Side-chain choices for an antibody Fv against the molybdopterin converting factor small subunit

A surface crowded with acidic and basic side chains poses a chemical problem: each polar group that a binder covers gives up water and needs a partner in return. Here that surface is a helical patch and its neighbors on the small subunit of molybdopterin converting factor from Actinomycetes. All structures and effects below are computed rather than measured, with each predicted complex assessed at its interface.

Target sequence: MELTVRYFAGARAAAGRAEETVPAGRSLDELTDHLATRHGERLAKVLTVASFLVDGVTCHDRQAPLPAGATIDVLPPFAGG

Starting Fv: VH: QVQLQESGPGLVKPSETLSLTCTVSGFSISDHVLHWVRQAPGKGLEWLGVILLSGTTYYNTPFTSRLTISVDTSKNQFSLKLSSVTAADTAVYYCARVEDSGFQHWGQGTLVTVSS VL: EIVLTQSPDFQSVTPKEKVTITCRASQSVDDFLHWYQQKPDQSPKLLIKHASELVSGIPSRFSGSGSGTDFTLTINSLEAEDAATYYCQQDDIKPPTFGQGTKLEIK

The two are predicted to dock like this:
């Protein structure tokens, strides 16, 4: 079961793609660490200031395991740009 | 421009701790995701570990009990300690960073020889 | 751990020839596969990122292709300065891993 990550606005530019998949079994913090390793510093900086939706709902517990098959939206603070 | 410079002792005795620093110039180390990679003489490249912007570290499995990677932001330095070394740890040690994909920036490397 | 196997291990080549080097991953790494050149006593130099994206400042005679498990680095019209060891590297799945290397020498 995979996680689907969707990137918006400046996060899309930093990742160089609109979406990708990542193996399940990780928390939001672990997911962002994985994405920073995969994509490097440009995305890593965006991830430090972004908001995240897990299946459309704001994620407050960044260390709890993400649901298998979840969709994670990466929303930078200036999404209107 | 970003420059990475490794430094440390050239010779370390078996069973002791190898200690290296990577000094970053041109940018603040707090903005960078920094890795350690090594290469034994005449051999290929081996990834050792990373310290992320969060301060979280990930180590390659063979090194989890011996390796410590840390950052000193006030000195703009990135450090590696590898304990209980043997001759198998003789290698050129590189610090490297990923800007957006792949290891785009490497230091010049520093050779560490483990010998009695 | 993803094992990357390069082919060939070694090749003696003539200037102006087309050279191909392959990298096979033990499982899919999507397009998170990068190519490096390393000359003696130097650090590795990134040539190709994400399988096929030429890095700024790298000569256009270098190109990359592939996705998933099978990747190719191509040097169209080899030059003498291209004598080096070439590595593929993946960072799709931790730990990042490197191929064993392909050494090119000039005849």

HC and LC mark the antibody's heavy and light chains, and unprefixed residues belong to the target. Numbering is sequential along each chain. Every mutant is built on and compared with the reference, the best design so far, initially the starting Fv.

1. HC Leu52→Asn and HC Arg97→Leu replace a leucine resting on Asp33 and an arginine salt-bridged to Glu41. Computed binding goes down sharply. The mutant cannot be placed reliably on the target, so the lost charge pair is only a plausible cause.

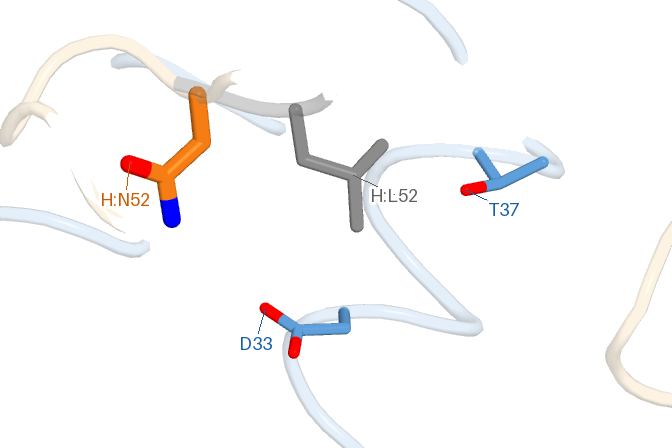
HC Leu52→Asn near Asp33 and Thr37, with the old side chain gray, the new one orange and target residues blue. These views use one predicted model apiece and draw its polar contacts as dashes; the text counts only contacts that most of the models share.

2. LC Asp92→Tyr and LC Lys94→Glu change a salt-bridge partner of Arg38 and a lysine lying against Thr37. The pair is predicted to stabilize the complex greatly, and this mutant becomes the reference. LC Tyr92 hydrogen-bonds to Glu2, touches Pro23 and makes backbone hydrogen bonds with His34 and Arg38. LC Glu94 forms a salt bridge with Arg26 and a hydrogen bond with His34. An acid probably suits this basic corner better than lysine, though either substitution could supply the gain.

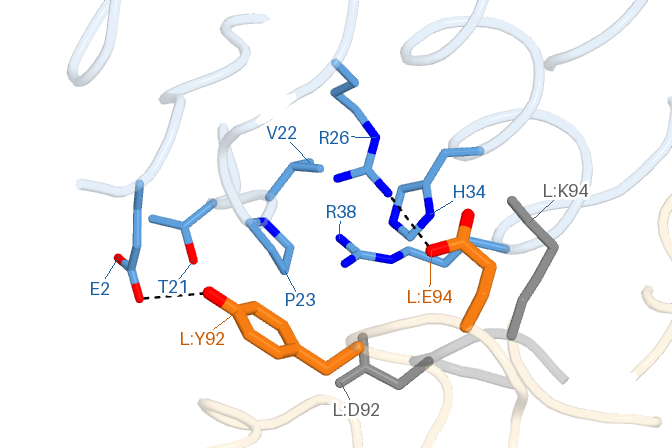
LC Asp92→Tyr and LC Lys94→Glu with Glu2, Pro23, Arg26, His34 and Arg38.

3. HC Tyr58→Arg alters a hydrogen-bond partner of Asp33, while LC Asp31→Tyr alters a salt-bridge partner of Arg17. Computed binding falls steeply. HC Arg58 pairs with Asp33, but LC Tyr31 merely leans on Arg17, and HC Asp31 loses Lys45. The new salt bridge apparently fails to repay those lost.

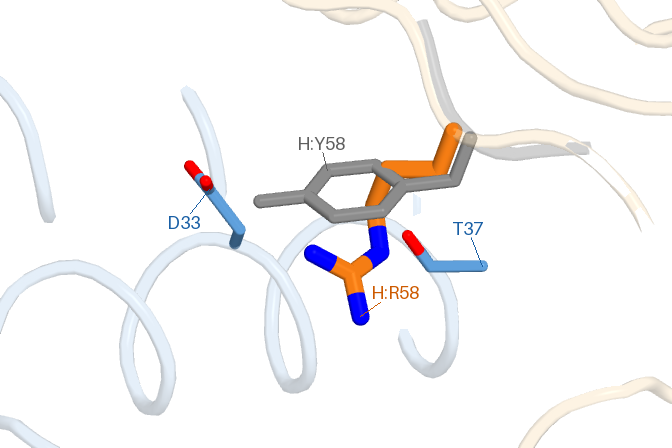
HC Tyr58→Arg beside Asp33 and Thr37.

4. HC Leu52→Gln and HC Thr56→Arg both border Asp33, which the leucine contacts and the threonine only grazes. Computed binding goes up, and both substitutions join the reference. HC Gln52 hydrogen-bonds to Thr37 and the Asp33 backbone, while HC Arg56 forms salt bridges with Asp29 and Asp33. Long polar side chains seem to fit this acidic stretch of helix.

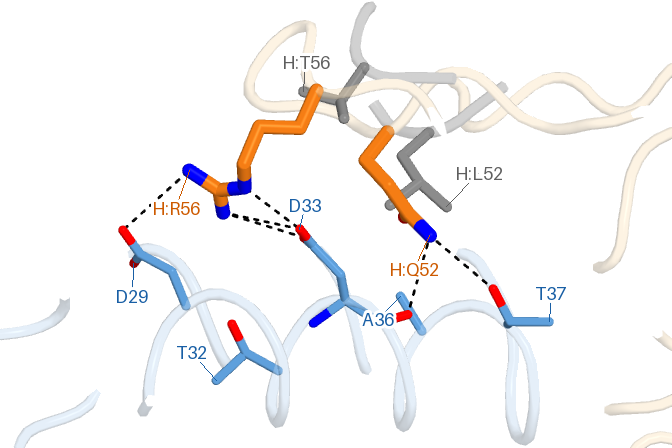
HC Leu52→Gln and HC Thr56→Arg with Asp29, Asp33 and Thr37.

5. HC Arg56→Asp reverses the charge paired with Asp29 and Asp33, and LC Asp91→Tyr enlarges a residue touching Arg38. Together they are predicted to destabilize the complex severely. No dependable binding geometry emerges, but repulsion among the acids and crowding at Arg38 are reasonable suspects.

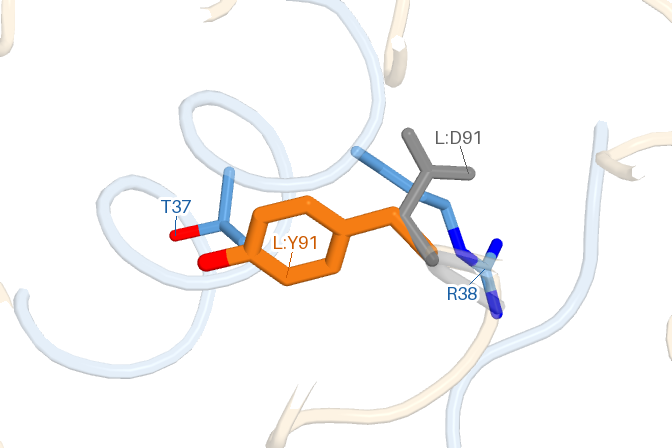
LC Asp91→Tyr near Thr37 and Arg38, overlaid on the reference pose.

6. LC Phe32→Tyr adds a hydroxyl to the ring against Arg17, Arg38 and His39, and LC Ile93→Gly removes a side chain touching Pro23. Computed binding stays about level, so the reference stands. LC Tyr32 hydrogen-bonds to Arg17 and Glu20, while LC Gly93 just brushes His34. The new bonds may offset lost packing, or both changes may matter little.

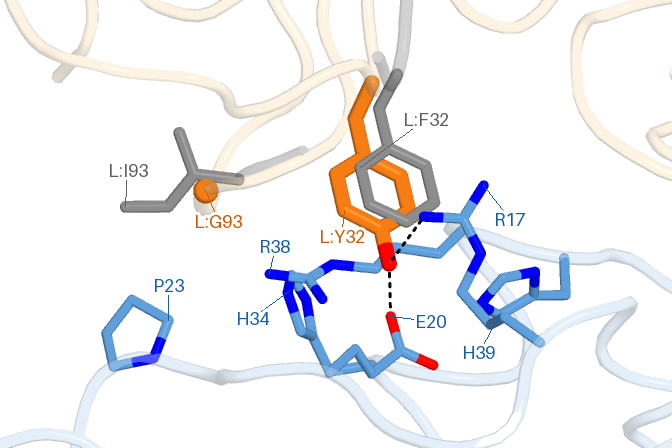
LC Phe32→Tyr and LC Ile93→Gly with Arg17, Glu20, Pro23 and Arg38.

7. HC His32→Asp replaces a hydrogen-bond partner of Glu41, and LC Glu94→Arg replaces the acid holding Arg26 and His34. The result is a large drop in computed binding. The model is too uncertain to show contacts, although each substitution plausibly brings like charges together.

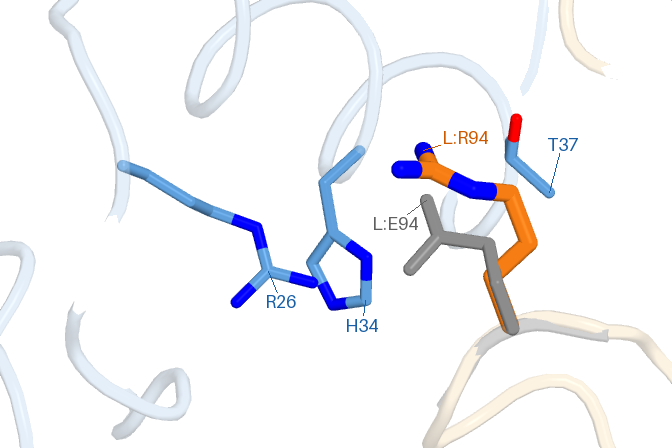
LC Glu94→Arg near Arg26, His34 and Thr37, overlaid on the reference pose.

8. HC Ser101→Glu, at a residue bonded backbone to backbone with His39, accompanies LC Glu94→Arg at the Arg26 salt bridge. This combination is predicted to destabilize the complex. HC Glu101 keeps the backbone bond and adds another hydrogen bond to His39, but LC Arg94 sits close to Arg26. That repulsion likely outweighs the added contact.

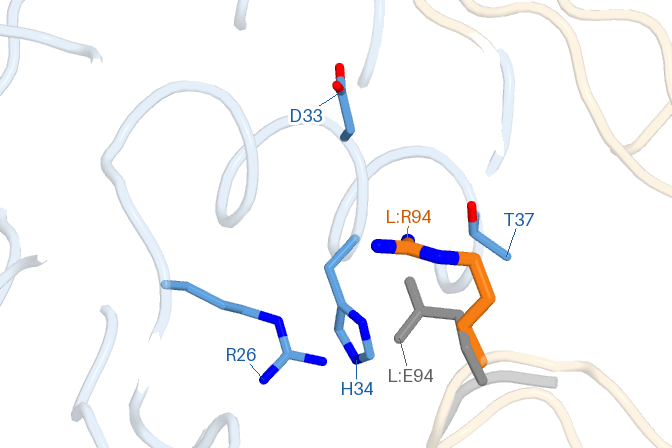
LC Glu94→Arg with Arg26, His34 and Thr37.

9. HC Arg56→His and HC Tyr58→Arg change the residue bridging Asp29 and Asp33 and the ring hydrogen-bonded to Asp33. Computed binding goes down. HC His56 offers Asp33 a hydrogen bond but no salt bridge, HC Arg58 finds no lasting partner, and LC Glu94 loses Arg26 and His34. The placement of a positive charge within this loop appears to matter.

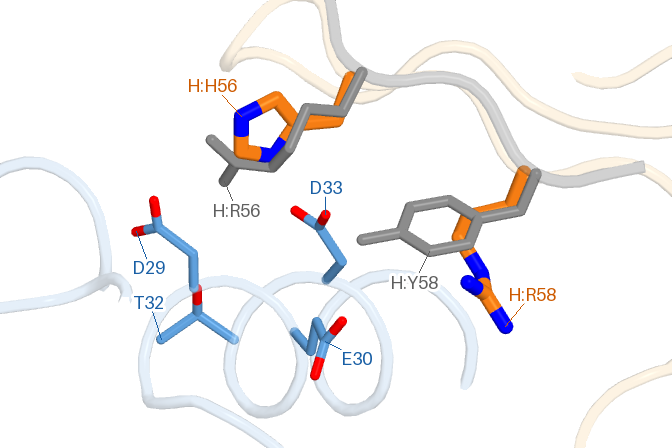
HC Arg56→His and HC Tyr58→Arg beside Asp29 and Asp33.

10. HC Leu53→Phe enlarges the side chain on Ala44 and Lys45, and LC Phe32→Asn removes the ring covering Arg17, Arg38 and His39. The prediction is a less stable complex. HC Phe53 also reaches Glu41, but LC Asn32 retains only Arg38, and HC Glu99 and HC Ser101 lose their backbone bonds to the target. Either size change could be shifting the fit.

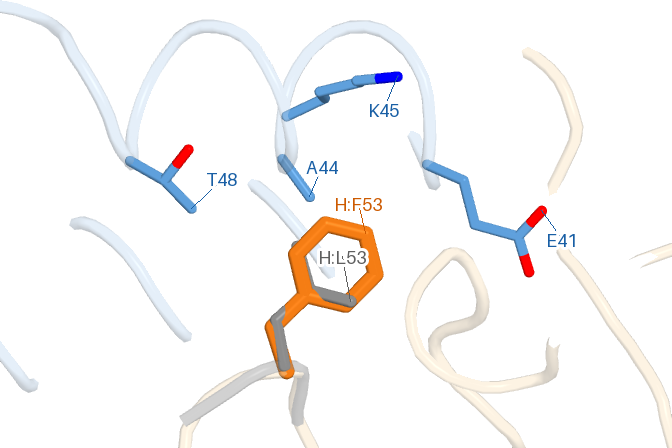
HC Leu53→Phe among Glu41, Ala44, Lys45 and Thr48.

11. HC Val33→Ala trims a residue that meets Glu41 through packing and a backbone hydrogen bond, while HC Tyr58→Leu replaces a partner of Asp33. Computed binding declines. HC Ala33 touches Thr37 instead, HC Leu58 makes no persistent contact, and HC Leu53 leaves Ala44 and Lys45. The smaller side chains probably support the helix less well.

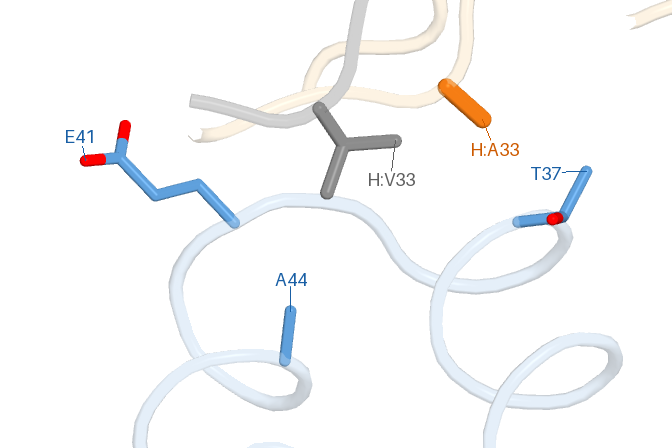
HC Val33→Ala with Thr37, Glu41 and Ala44.

12. HC His32→Asn changes a hydrogen-bond partner of Glu41, and LC Phe32→Tyr modifies the ring on Arg17, Arg38 and His39. Predicted stability is essentially unchanged, and neither is carried forward. HC Asn32 preserves the Glu41 bond, and LC Tyr32 keeps the packing while bonding to Arg17 and Glu20. Both look like workable stand-ins, even though the LC Glu94 salt bridge disappears.

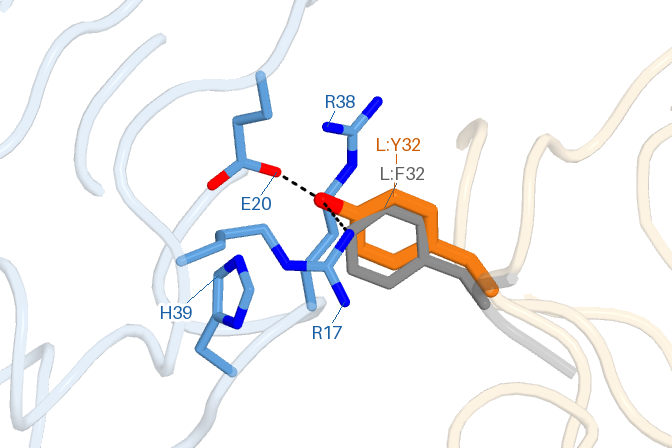
LC Phe32→Tyr with Arg17, Glu20, Arg38 and His39.

13. HC Leu53→Pro and LC Glu94→Thr replace the leucine on Ala44 and Lys45 and the acid engaging Arg26 and His34. They are predicted to destabilize the complex. HC Pro53 scarcely reaches Ala44, and LC Thr94 only skims His34 and Thr37, suggesting that both are too short.

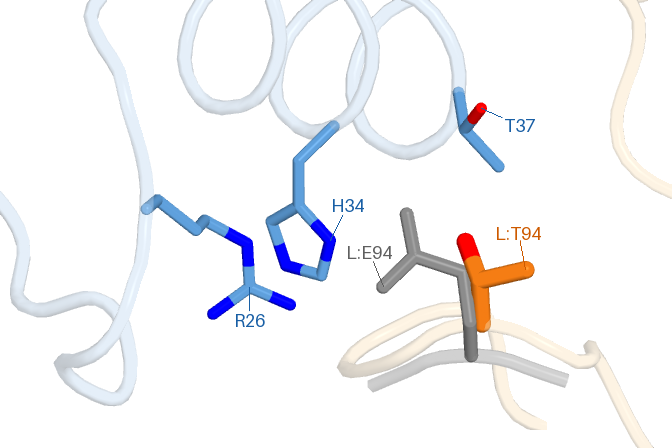
LC Glu94→Thr near Arg26, His34 and Thr37.

14. HC Glu99→Asp and HC Ser101→Tyr affect residues whose backbones bond to the target's, the first at Glu41 and Arg42, the second at His39. Computed binding drops. HC Tyr101 adds contact with His39, but HC Asp99 loses the Arg42 bond and lies near Glu41, which parts from HC Val33. The shorter acid may hold its charge too close to Glu41.

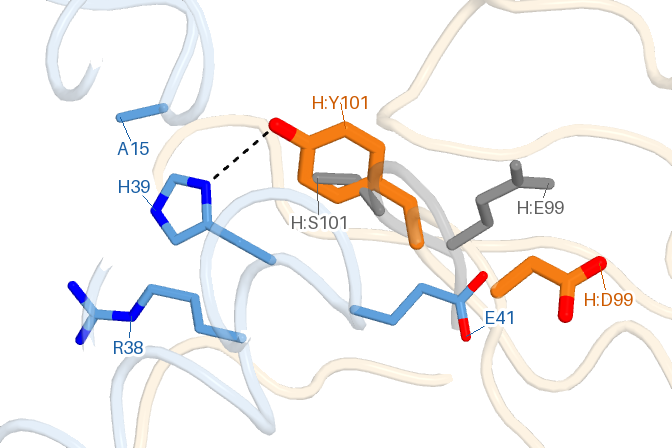
HC Glu99→Asp and HC Ser101→Tyr with Arg38, His39 and Glu41.

15. HC Gln52→Leu removes the amide bonded to Asp33 and Thr37, and LC Asp91→Ala shortens a neighbor of Arg38. The modelled complex is destabilized. LC Ala91 makes a backbone hydrogen bond with Arg38, while HC Leu52 simply rests on Asp33 and HC Arg56 loses Asp29. A thinner polar network along the helix may be responsible.

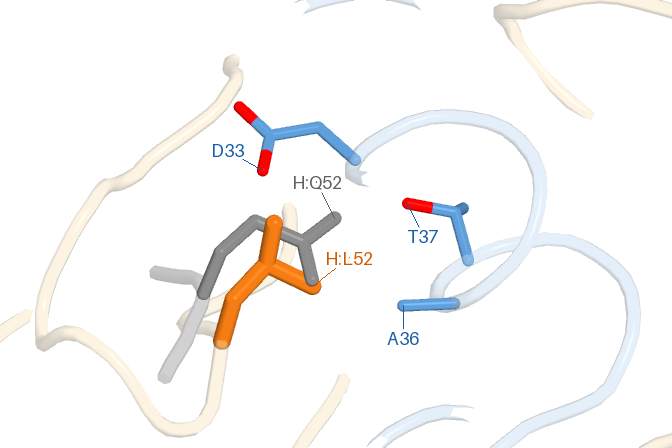
HC Gln52→Leu beside Asp33, Ala36 and Thr37.

16. HC His32→Asn, at the Glu41 contact, is paired with HC Gln52→Leu, at the bonds to Asp33 and Thr37. Computed binding decreases. HC Asn32 still bonds to Glu41, but HC Leu52 offers only packing, and the salt bridges to Asp29 and Arg26 vanish. Since mutant 12 tolerates the asparagine, the leucine is the likelier cause.

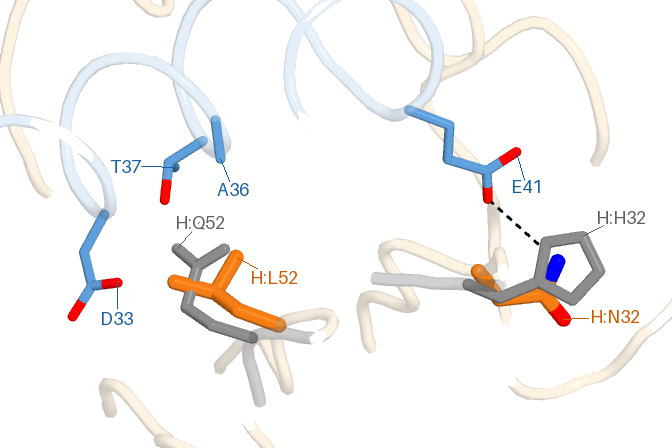
HC Gln52→Leu and HC His32→Asn with Asp33, Thr37 and Glu41.

17. HC Glu99→Asp shortens the backbone partner of Glu41 and Arg42, and LC Glu94→Arg reverses the charge facing Arg26. Strong destabilization is predicted. HC Asp99 ends up near Glu41 and LC Arg94 near Arg26, so repulsion at separate parts of the interface probably adds up.

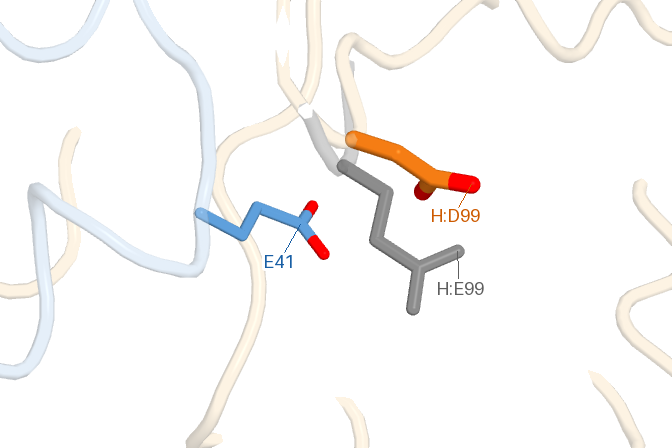
HC Glu99→Asp next to Glu41.

The best design overall is mutant 4, which carries HC Gln52, HC Arg56, LC Tyr92 and LC Glu94. Its computed binding is far above that of the start, and its interface is predicted with confidence.

Final Fv: VH: QVQLQESGPGLVKPSETLSLTCTVSGFSISDHVLHWVRQAPGKGLEWLGVIQLSGRTYYNTPFTSRLTISVDTSKNQFSLKLSSVTAADTAVYYCARVEDSGFQHWGQGTLVTVSS VL: EIVLTQSPDFQSVTPKEKVTITCRASQSVDDFLHWYQQKPDQSPKLLIKHASELVSGIPSRFSGSGSGTDFTLTINSLEAEDAATYYCQQDYIEPPTFGQGTKLEIK

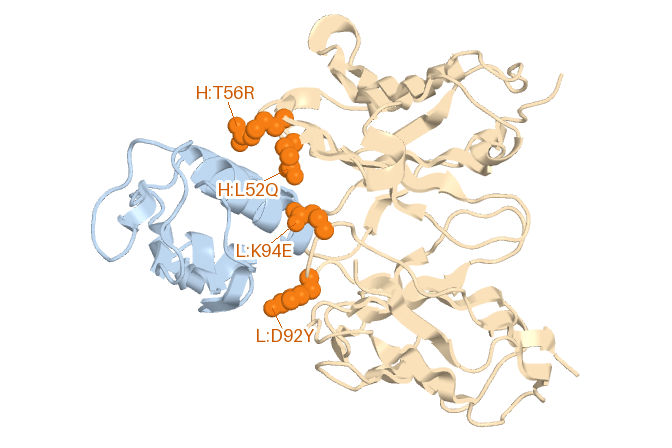
The whole final complex, with the target pale blue, the binder pale orange and side chains that differ from the start as orange spheres.

For this target, the predictions favor matching charge patch by patch, though paired substitutions leave each position's share an inference. Around Asp29, Asp33 and Thr37, they favor a long cation at HC 56, an amide at HC 52 and tyrosine at HC 58. On the basic side, they favor acids at LC 94 and LC 31 facing Arg26 and Arg17, tyrosine at LC 92, and phenylalanine or tyrosine at LC 32 against Arg38. Glu41 is best served by HC Arg97, HC Val33 and a hydrogen-bond donor at HC 32, with HC Leu53 packed nearby and the backbone of HC 98, 99 and 101 bonded to His39, Glu41 and Arg42. The models argue against arginine at LC 94 or HC 58, aspartate at HC 32, 56 or 99, and leucine in place of the polar contacts at HC 52, 58 or 97.